Target, a ferritin/DPS domain-containing protein from unclassified Bacterioplanoides: MFIATQSTTSEKRSQKLISLLKTVADNERQTHKLYTDFLQSSHSISDDITDLCHTALHEDKSHFDEILACLKRLEATSHSQQAQKLFFTPEYPLTTENLLQHLRDIEAFSVKAYNEICNISMEYDYQVFDLSYRNMNENLAHLDFVSNLLNNLHAGERL

Starting design, an 89-residue minibinder: MFSAEEIIKIIEDYAKEKGIDMKPKLDEEGDTLVLNLKSKGGIEMIVQVAQYYFKQLSELKDEKELIEKLEKMLDKIVDIFNEFVKENQ

Co-folded model of the target and the binder:
């Protein structure tokens, strides 16, 4: 009987988890910057939208810090990464519409990645599961918020 | 305006010229460019390119400009990939 399969399966799960956590950490860093830049735009932004953007960017920073803490714990016993997913743009979005499109797309990408982390970490690492489930739900709210802003922009409404 | 197939062909030609294992594809909806890079040691990177940028590339009218922008993008992605491989080999 070859037993290396079980050891390899546990090692692959840990490597996948670490790689996905690094992916979502980078995504949270990107969205934090994008929400910050949206707030600094020359567009007139209602007080309600301003408050929601501040909530989103603070949550993204908190998500980033929590993920780094998890990575520090996991990488204390970790192996090198064999795979990585990356959301990439070669140029920073220059228009409000492109910035909101980019935000929407990153939030959607992050939700899928967090869901995968939840599936991998369930009954394996409850702390990672709990963190990822909470962050996924907050990013779903961000996705809804940004989607609504983009819809309003396309309808010619003020933000 | 350039089709996704034309853009994919340019990327495939770039990969062949550079000797890089990089495979472009579209997602099922046809609006998202995904690049799968693999090192000789089996380290893999899957890169999803921002959809707004892929749309901008497809809307260009000058082929020289398309090739130039694609090669600049691909150079950046390859640099990121090579750094990832170095950190994990």
């Amino acid at each position: 009987m070859f037993i290396a399969t079980q050891s390899t399966t546990s090692e692959k799960r840990s490597q996948k988890l670490i790689s996905l956590l690094k992916t979502v950490a980078d995504n949270e860093r990107q969205t934090h910057k994008l929400y910050t830049d949206f707030l600094q735009s020359s567009h007139s932004i209602s007080d309600d939208i301003t408050d929601l953007c501040h909530t989103a960017l603070h949550e993204d920073k908190s998500h980033f810090d929590e993920i780094l803490a998890c990575l520090k714990r996991l990488e204390a016993t970790s192996h090198s990464q064999q795979a990585q997913k990356l959301f990439f743009t070669p140029e920073y979005p220059l228009t409000t519409e492109n910035l909101l499109q980019h935000l929407r797309d990153i939030e959607a990408f992050s939700v899928k990645a967090y869901n995968e982390i939840c599936n991998i970490s369930m009954e394996y690492d409850y702390q990672v599961f709990d963190l990822s489930y909470r962050n996924m739900n907050e990013n779903l709210a961000h996705l809804d918020f940004v989607s609504n802003l983009l819809n309003n922009l396309h309808a010619g409404e003020r933000l | 305006m350039f089709s996704a197939e034309e853009i994919i062909k340019i990327i495939e030609d770039y990969a062949k010229e550079k000797g890089i294992d990089m495979k472009p594809k579209l997602d099922e909806e046809g609006d998202t460019l995904v690049l799968n890079l693999k090192s000789k040691g089996g380290i893999e990177m899957i890169v999803q390119v921002a959809q707004y940028y892929f749309k901008q590339l497809s809307e260009l009218k000058d082929e020289k400009e398309l090739i130039e922008k694609l090669e600049k993008m691909l150079d950046k992605i390859v640099d990121i990939f090579n750094e990832f491989v170095k950190e994990n080999q």

The site comprised a target strand running from A83 to F87, the loops on either side, and a helical surface bearing N98, H102, D105 and F109. The binder's third strand paired with the target strand through backbone hydrogen bonds from binder E44, I46 and Q48. Its second helix met the helical surface, while its third helix covered target L86 and F88.

All structures and binding effects described here were computed, and none was measured. Each trial was built on and compared with the incumbent, the best design up to that point.

Trial 1 evaluated G42H and I77M together, and the predicted effect on binding was favorable. Binder position 42 only grazed target Q82 as either residue, and M77 lay against target F88 as isoleucine had. Binder A50 and Y52 lost packing against target T89, and Y52 also left target P93. These contacts did not explain the gain or single out either edit. Both were carried forward.

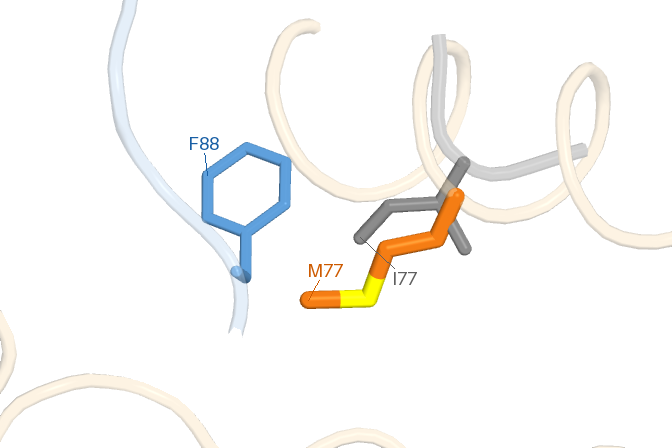
The I77M edit beside target F88, with the old side chain in gray, the new one in orange and the target in blue. Each close-up shows one of several predicted models, with close polar atoms joined by dashes; the text follows the consensus of the predictions, so the two can differ.

Trial 2 introduced A50P, which was expected to come out ahead of the incumbent if tested. In the loop after the binder's pairing strand, alanine had rested against target F87, whereas proline reached target F88 and P90 as well. Its compact ring probably suited this nonpolar patch and may also have stiffened the loop. A50P was kept.

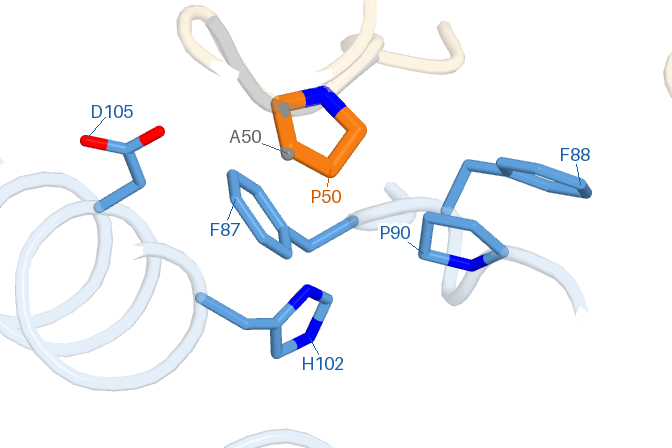
A50P among target F87, F88, P90, H102 and D105.

In trial 3, Q48E with P50S was predicted to reduce affinity sharply. Binder E48 preserved the glutamine's backbone bonds and packing. Binder S50 gave up packing against target F88 and P90, while touching target T89 and forming hydrogen bonds to target H102, D105 and the F88 backbone. The new bonds apparently did not compensate, though this trial alone could not divide the blame. Neither edit was retained.

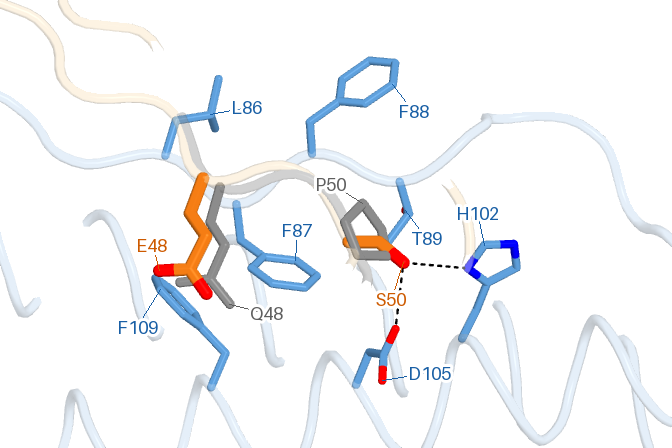
Q48E and P50S with target L86, F87, F88, T89, H102, D105 and F109.

Trial 4 made P50S alone, and on this prediction binding would be far weaker. Serine again exchanged the proline's packing against target F88 and P90 for hydrogen bonds, so it was enough to cause a large loss without Q48E. Polar groups must shed water to bond with each other, and the small net return probably could not replace the ring's fit and rigidity. P50 stayed.

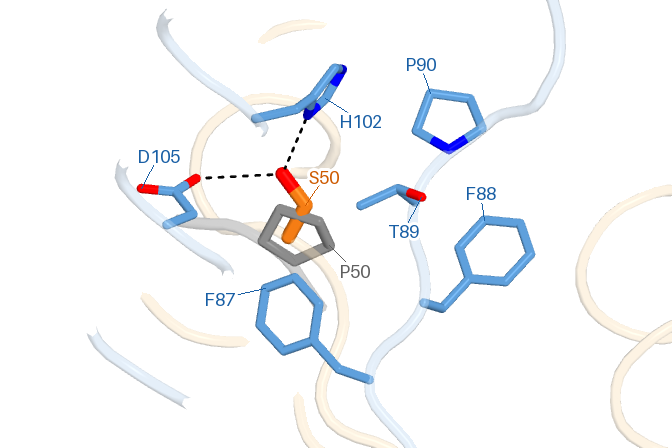
P50S near target F87, F88, P90, H102 and D105.

In trial 5, the binder carrying E44M showed essentially no change in computed affinity. Methionine kept the backbone bonds to target Q82 and Q84 and added a contact with target A83. The position seemed to work mainly through its backbone, which either residue could supply. The edit was not adopted.

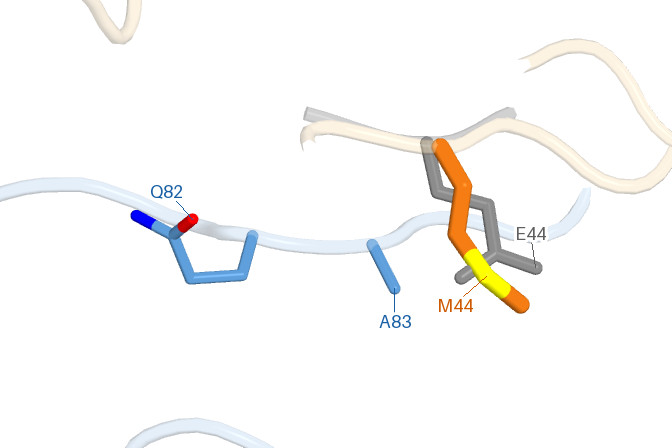
E44M alongside target Q82 and A83.

Trial 6 combined Y52K and K76Y, and I read the prediction as a large loss for binding. Binder Y52 had nestled against target N98, Q101 and H102, with a hydrogen bond to H102, and binder K76 had leaned on target F88. The variant could not be placed reliably on the target, so its contacts were unknown. Removing the aromatic ring at position 52 was a plausible cause, but it was not isolated. The incumbent stood.

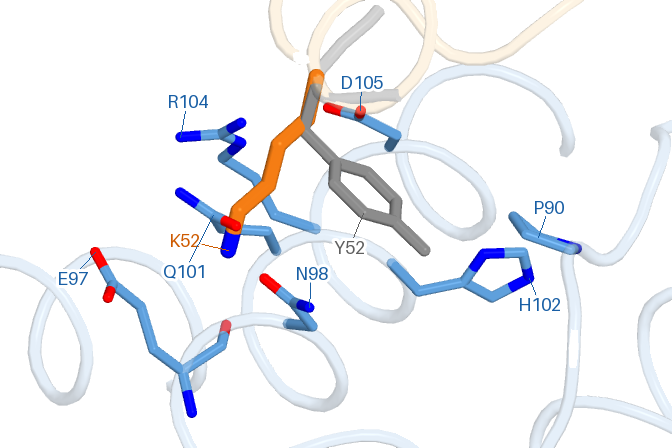
Y52K laid onto the earlier design's pose, near target P90, N98, Q101, H102 and D105.

Trial 7 evaluated M45Q with M73F, and the computed verdict was strongly unfavorable. Binder Q45 replaced the methionine's packing against target Q84 with a hydrogen bond, while still touching target L86. Binder F73 remained against target F88, but binder I80 lost contact with target L86. Poorer nonpolar cover for that leucine, or crowding by the rigid phenyl ring, could have been responsible. Both edits were dropped.

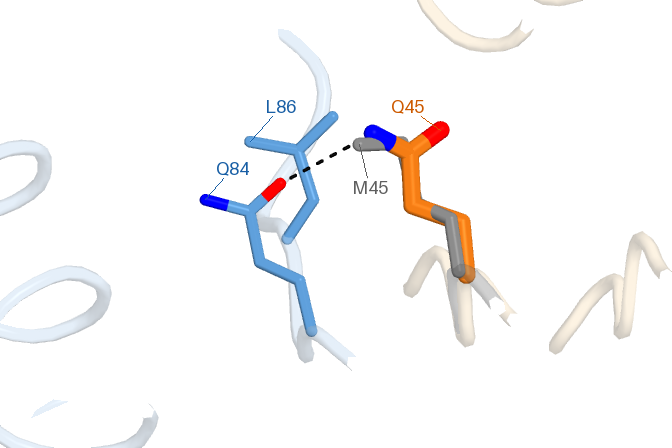
M45Q next to target Q84 and L86.

Trial 8 paired Q48N with P50W, a variant expected to fall far behind the incumbent. Binder Q48 had made backbone bonds to target L86 and F88 and packed against target F87 and F109, but the shorter asparagine only skimmed that surface. Binder W50 met target F87 and H102 without the proline's contacts to target F88 and P90. The bulky indole may have pried the strands apart, although Q48N could also have contributed. Neither was kept.

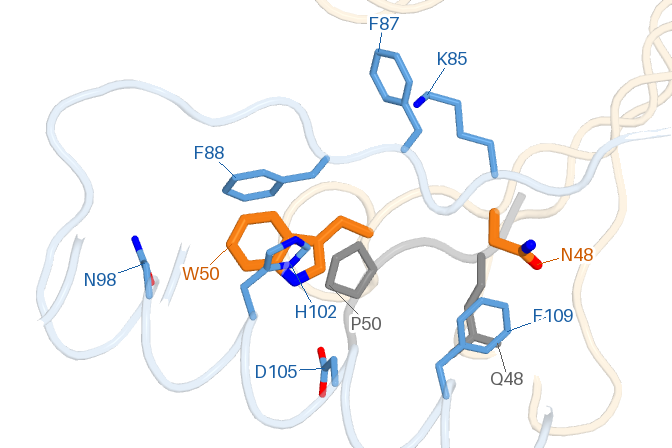
Q48N and P50W with target K85, F87, F88, H102 and F109.

In trial 9, K76Q with N88P was predicted to leave affinity about the same. Binder Q76 lay against target F88 as lysine had, while binder P88 lost the asparagine's hydrogen bond and packing with target Q81. Unless the edits offset each other, neither the lysine's charge nor that contact at the helix end mattered much. The incumbent was unchanged.

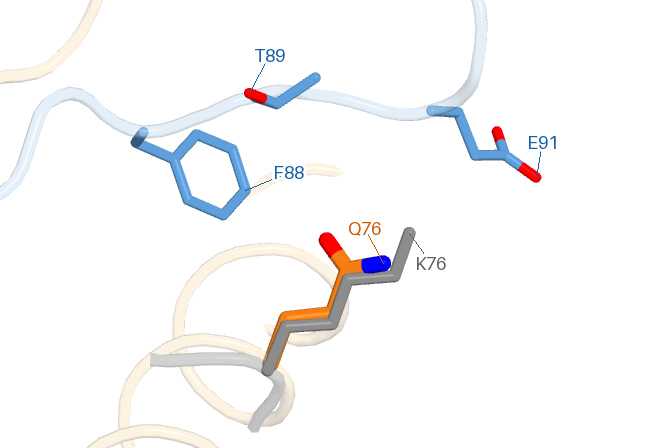
K76Q beside target F88, T89 and E91.

Trial 10 made I43Y, which on this prediction would make little difference to binding. Isoleucine had only brushed target Q81 and Q82. Tyrosine settled against target Q82, as did binder F84, but extra contact with this polar loop residue seemed to be worth little. I43 remained.

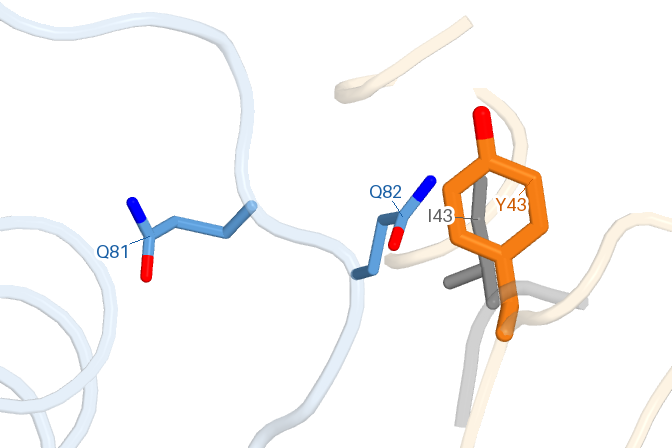
I43Y near target Q81 and Q82.

In trial 11, the binder carrying M73H and K76I showed a large loss of modelled affinity. Both original side chains had rested on target F88. Histidine still did, but isoleucine made no consistent contact with the target. A more polar neighbor for the phenyl ring and the loss of a long side chain beside it were both possible causes. The pair was discarded.

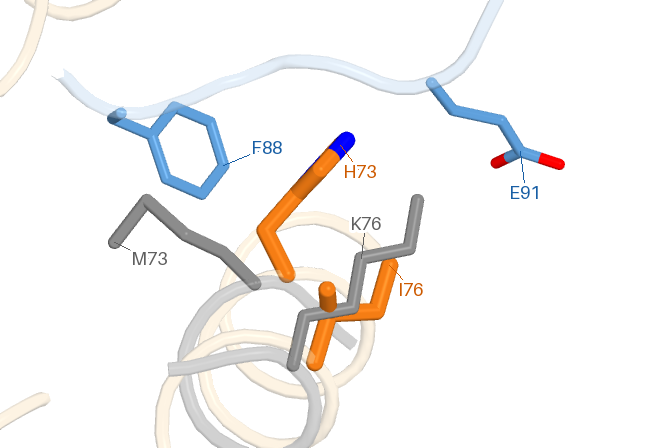
M73H and K76I with target F88 and E91.

Trial 12 introduced K72E, and I read the prediction as a non-event for binding. Lysine had scarcely reached target E91, and glutamate put a like charge near it. Any repulsion was probably softened by water at the edge of the interface. The edit was not carried forward.

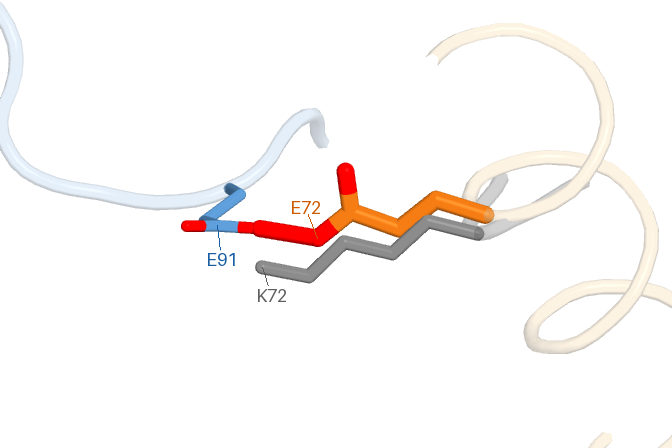
K72E and target E91.

Trial 13 evaluated I46L, and the predicted effect was neutral. Leucine kept the backbone bonds to target Q84 and L86 and added packing against target K85. As at binder position 44, strand pairing appeared to matter more than an extra side-chain contact. The incumbent kept I46.

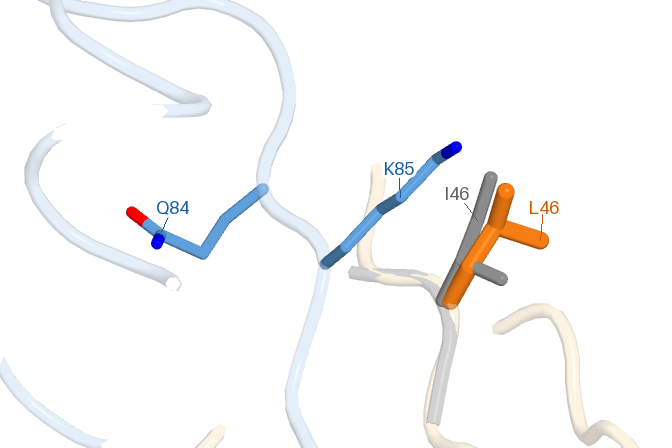
I46L alongside target Q84 and K85.

Trial 14 made Y52W, which was expected to bind better than the incumbent. Tryptophan retained the tyrosine's packing against target N98, Q101 and H102, its hydrogen bond to H102 and its backbone bond to target D105. It also spread onto target P90, L94 and D105. Nearby, binder P50 gained contact with target H102, while binder Q56 lost a hydrogen bond to target N98. The larger ring probably filled the space between the target's loop and helix more completely. Y52W joined the incumbent.

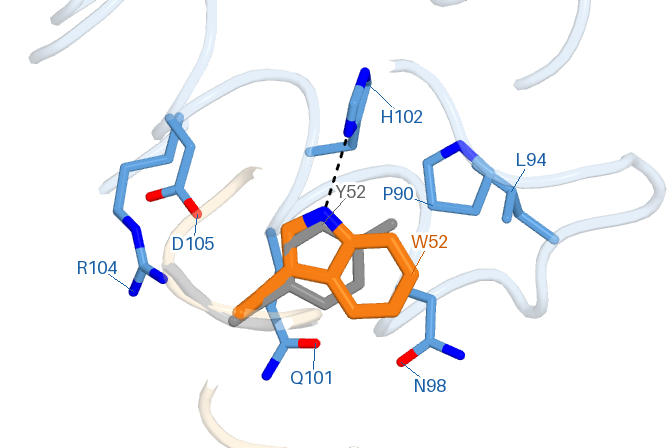
Y52W among target P90, L94, N98, Q101, H102 and D105.

In trial 15, M73E was predicted to reduce affinity. Glutamate still touched target F88 and also reached target P90, and binder K76 gained a salt bridge to target E91, although binder W52 lost packing against target D105. The cost of placing a charge against nonpolar rings probably outweighed the added contacts. M73 stayed.

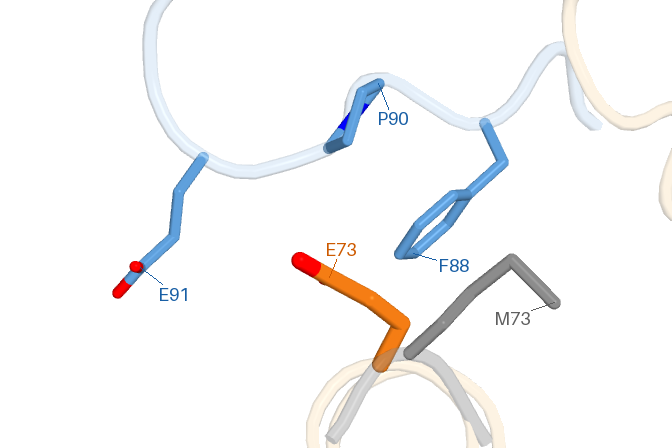
M73E near target F88, P90 and E91.

Trial 16 introduced Q48L, and on this prediction binding would be weaker. Leucine preserved the backbone bonds to target L86 and F88 and the contact with target F109, but no longer lay against target F87. Binder I43 also lost packing against target Q82. The longer glutamine may have spanned the two aromatic rings in a way that branched leucine could not. Q48 was retained.

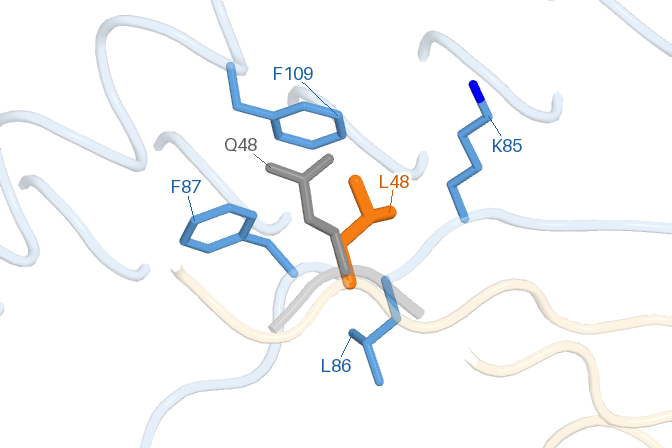
Q48L with target K85, L86, F87 and F109.

In trial 17, the binder carrying H42G and Q56E showed no real change in predicted affinity. Binder position 42 remained at the fringe of target Q82. Binder E56 formed a hydrogen bond to target N98, which glutamine had only grazed, while binder W52 lost packing against target D105. The result hinted that H42 contributed little, though the two edits could have cancelled out. Neither was adopted.

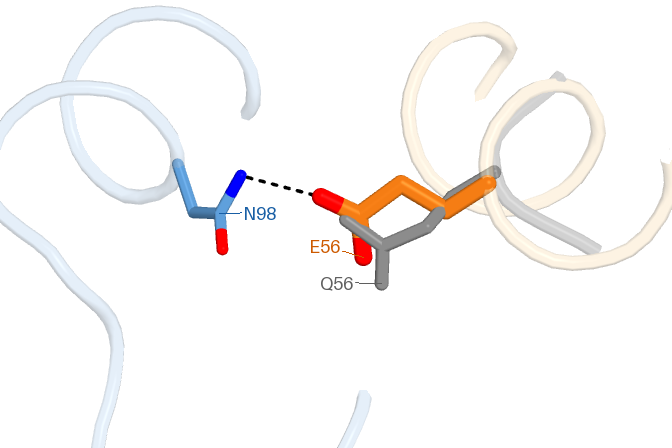
Q56E beside target N98.

The best design overall came from trial 14 and carried G42H, A50P, Y52W and I77M. It was predicted to bind far better than the starting design, and its interface was modelled with confidence.

Final design: MFSAEEIIKIIEDYAKEKGIDMKPKLDEEGDTLVLNLKSKGHIEMIVQVPQWYFKQLSELKDEKELIEKLEKMLDKMVDIFNEFVKENQ

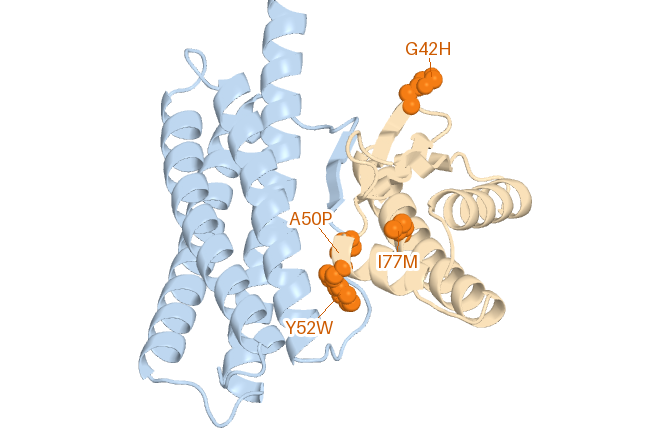
The final complex, with the target in pale blue, the binder in pale orange and the side chains that differ from the start as orange spheres.

The predictions favored a binder that paired with the target strand through the backbones of positions 44, 46 and 48. Binder positions 44 and 46 tolerated the replacements tried, whereas 48 did best as glutamine, reaching both target F87 and F109. The clearest individual gains came from a compact proline at binder position 50, against target F87 and F88, and a large aromatic tryptophan at 52, between target P90, L94 and the helix around H102.

They also favored nonpolar cover over target L86 and F88, supplied by binder M45, V47, M73, M77 and I80, with a long side chain such as lysine or glutamine at 76. Much of that evidence came from paired edits or from contacts alone, so it was less certain. The changes to avoid were serine at binder position 50, leucine at 48 and a negative charge at 73, and more tentatively bulk at 50 or lysine at 52. Edits at peripheral binder positions 43 and 72 made little difference, and added hydrogen bonds or salt bridges brought no predicted gain where nonpolar packing was compromised.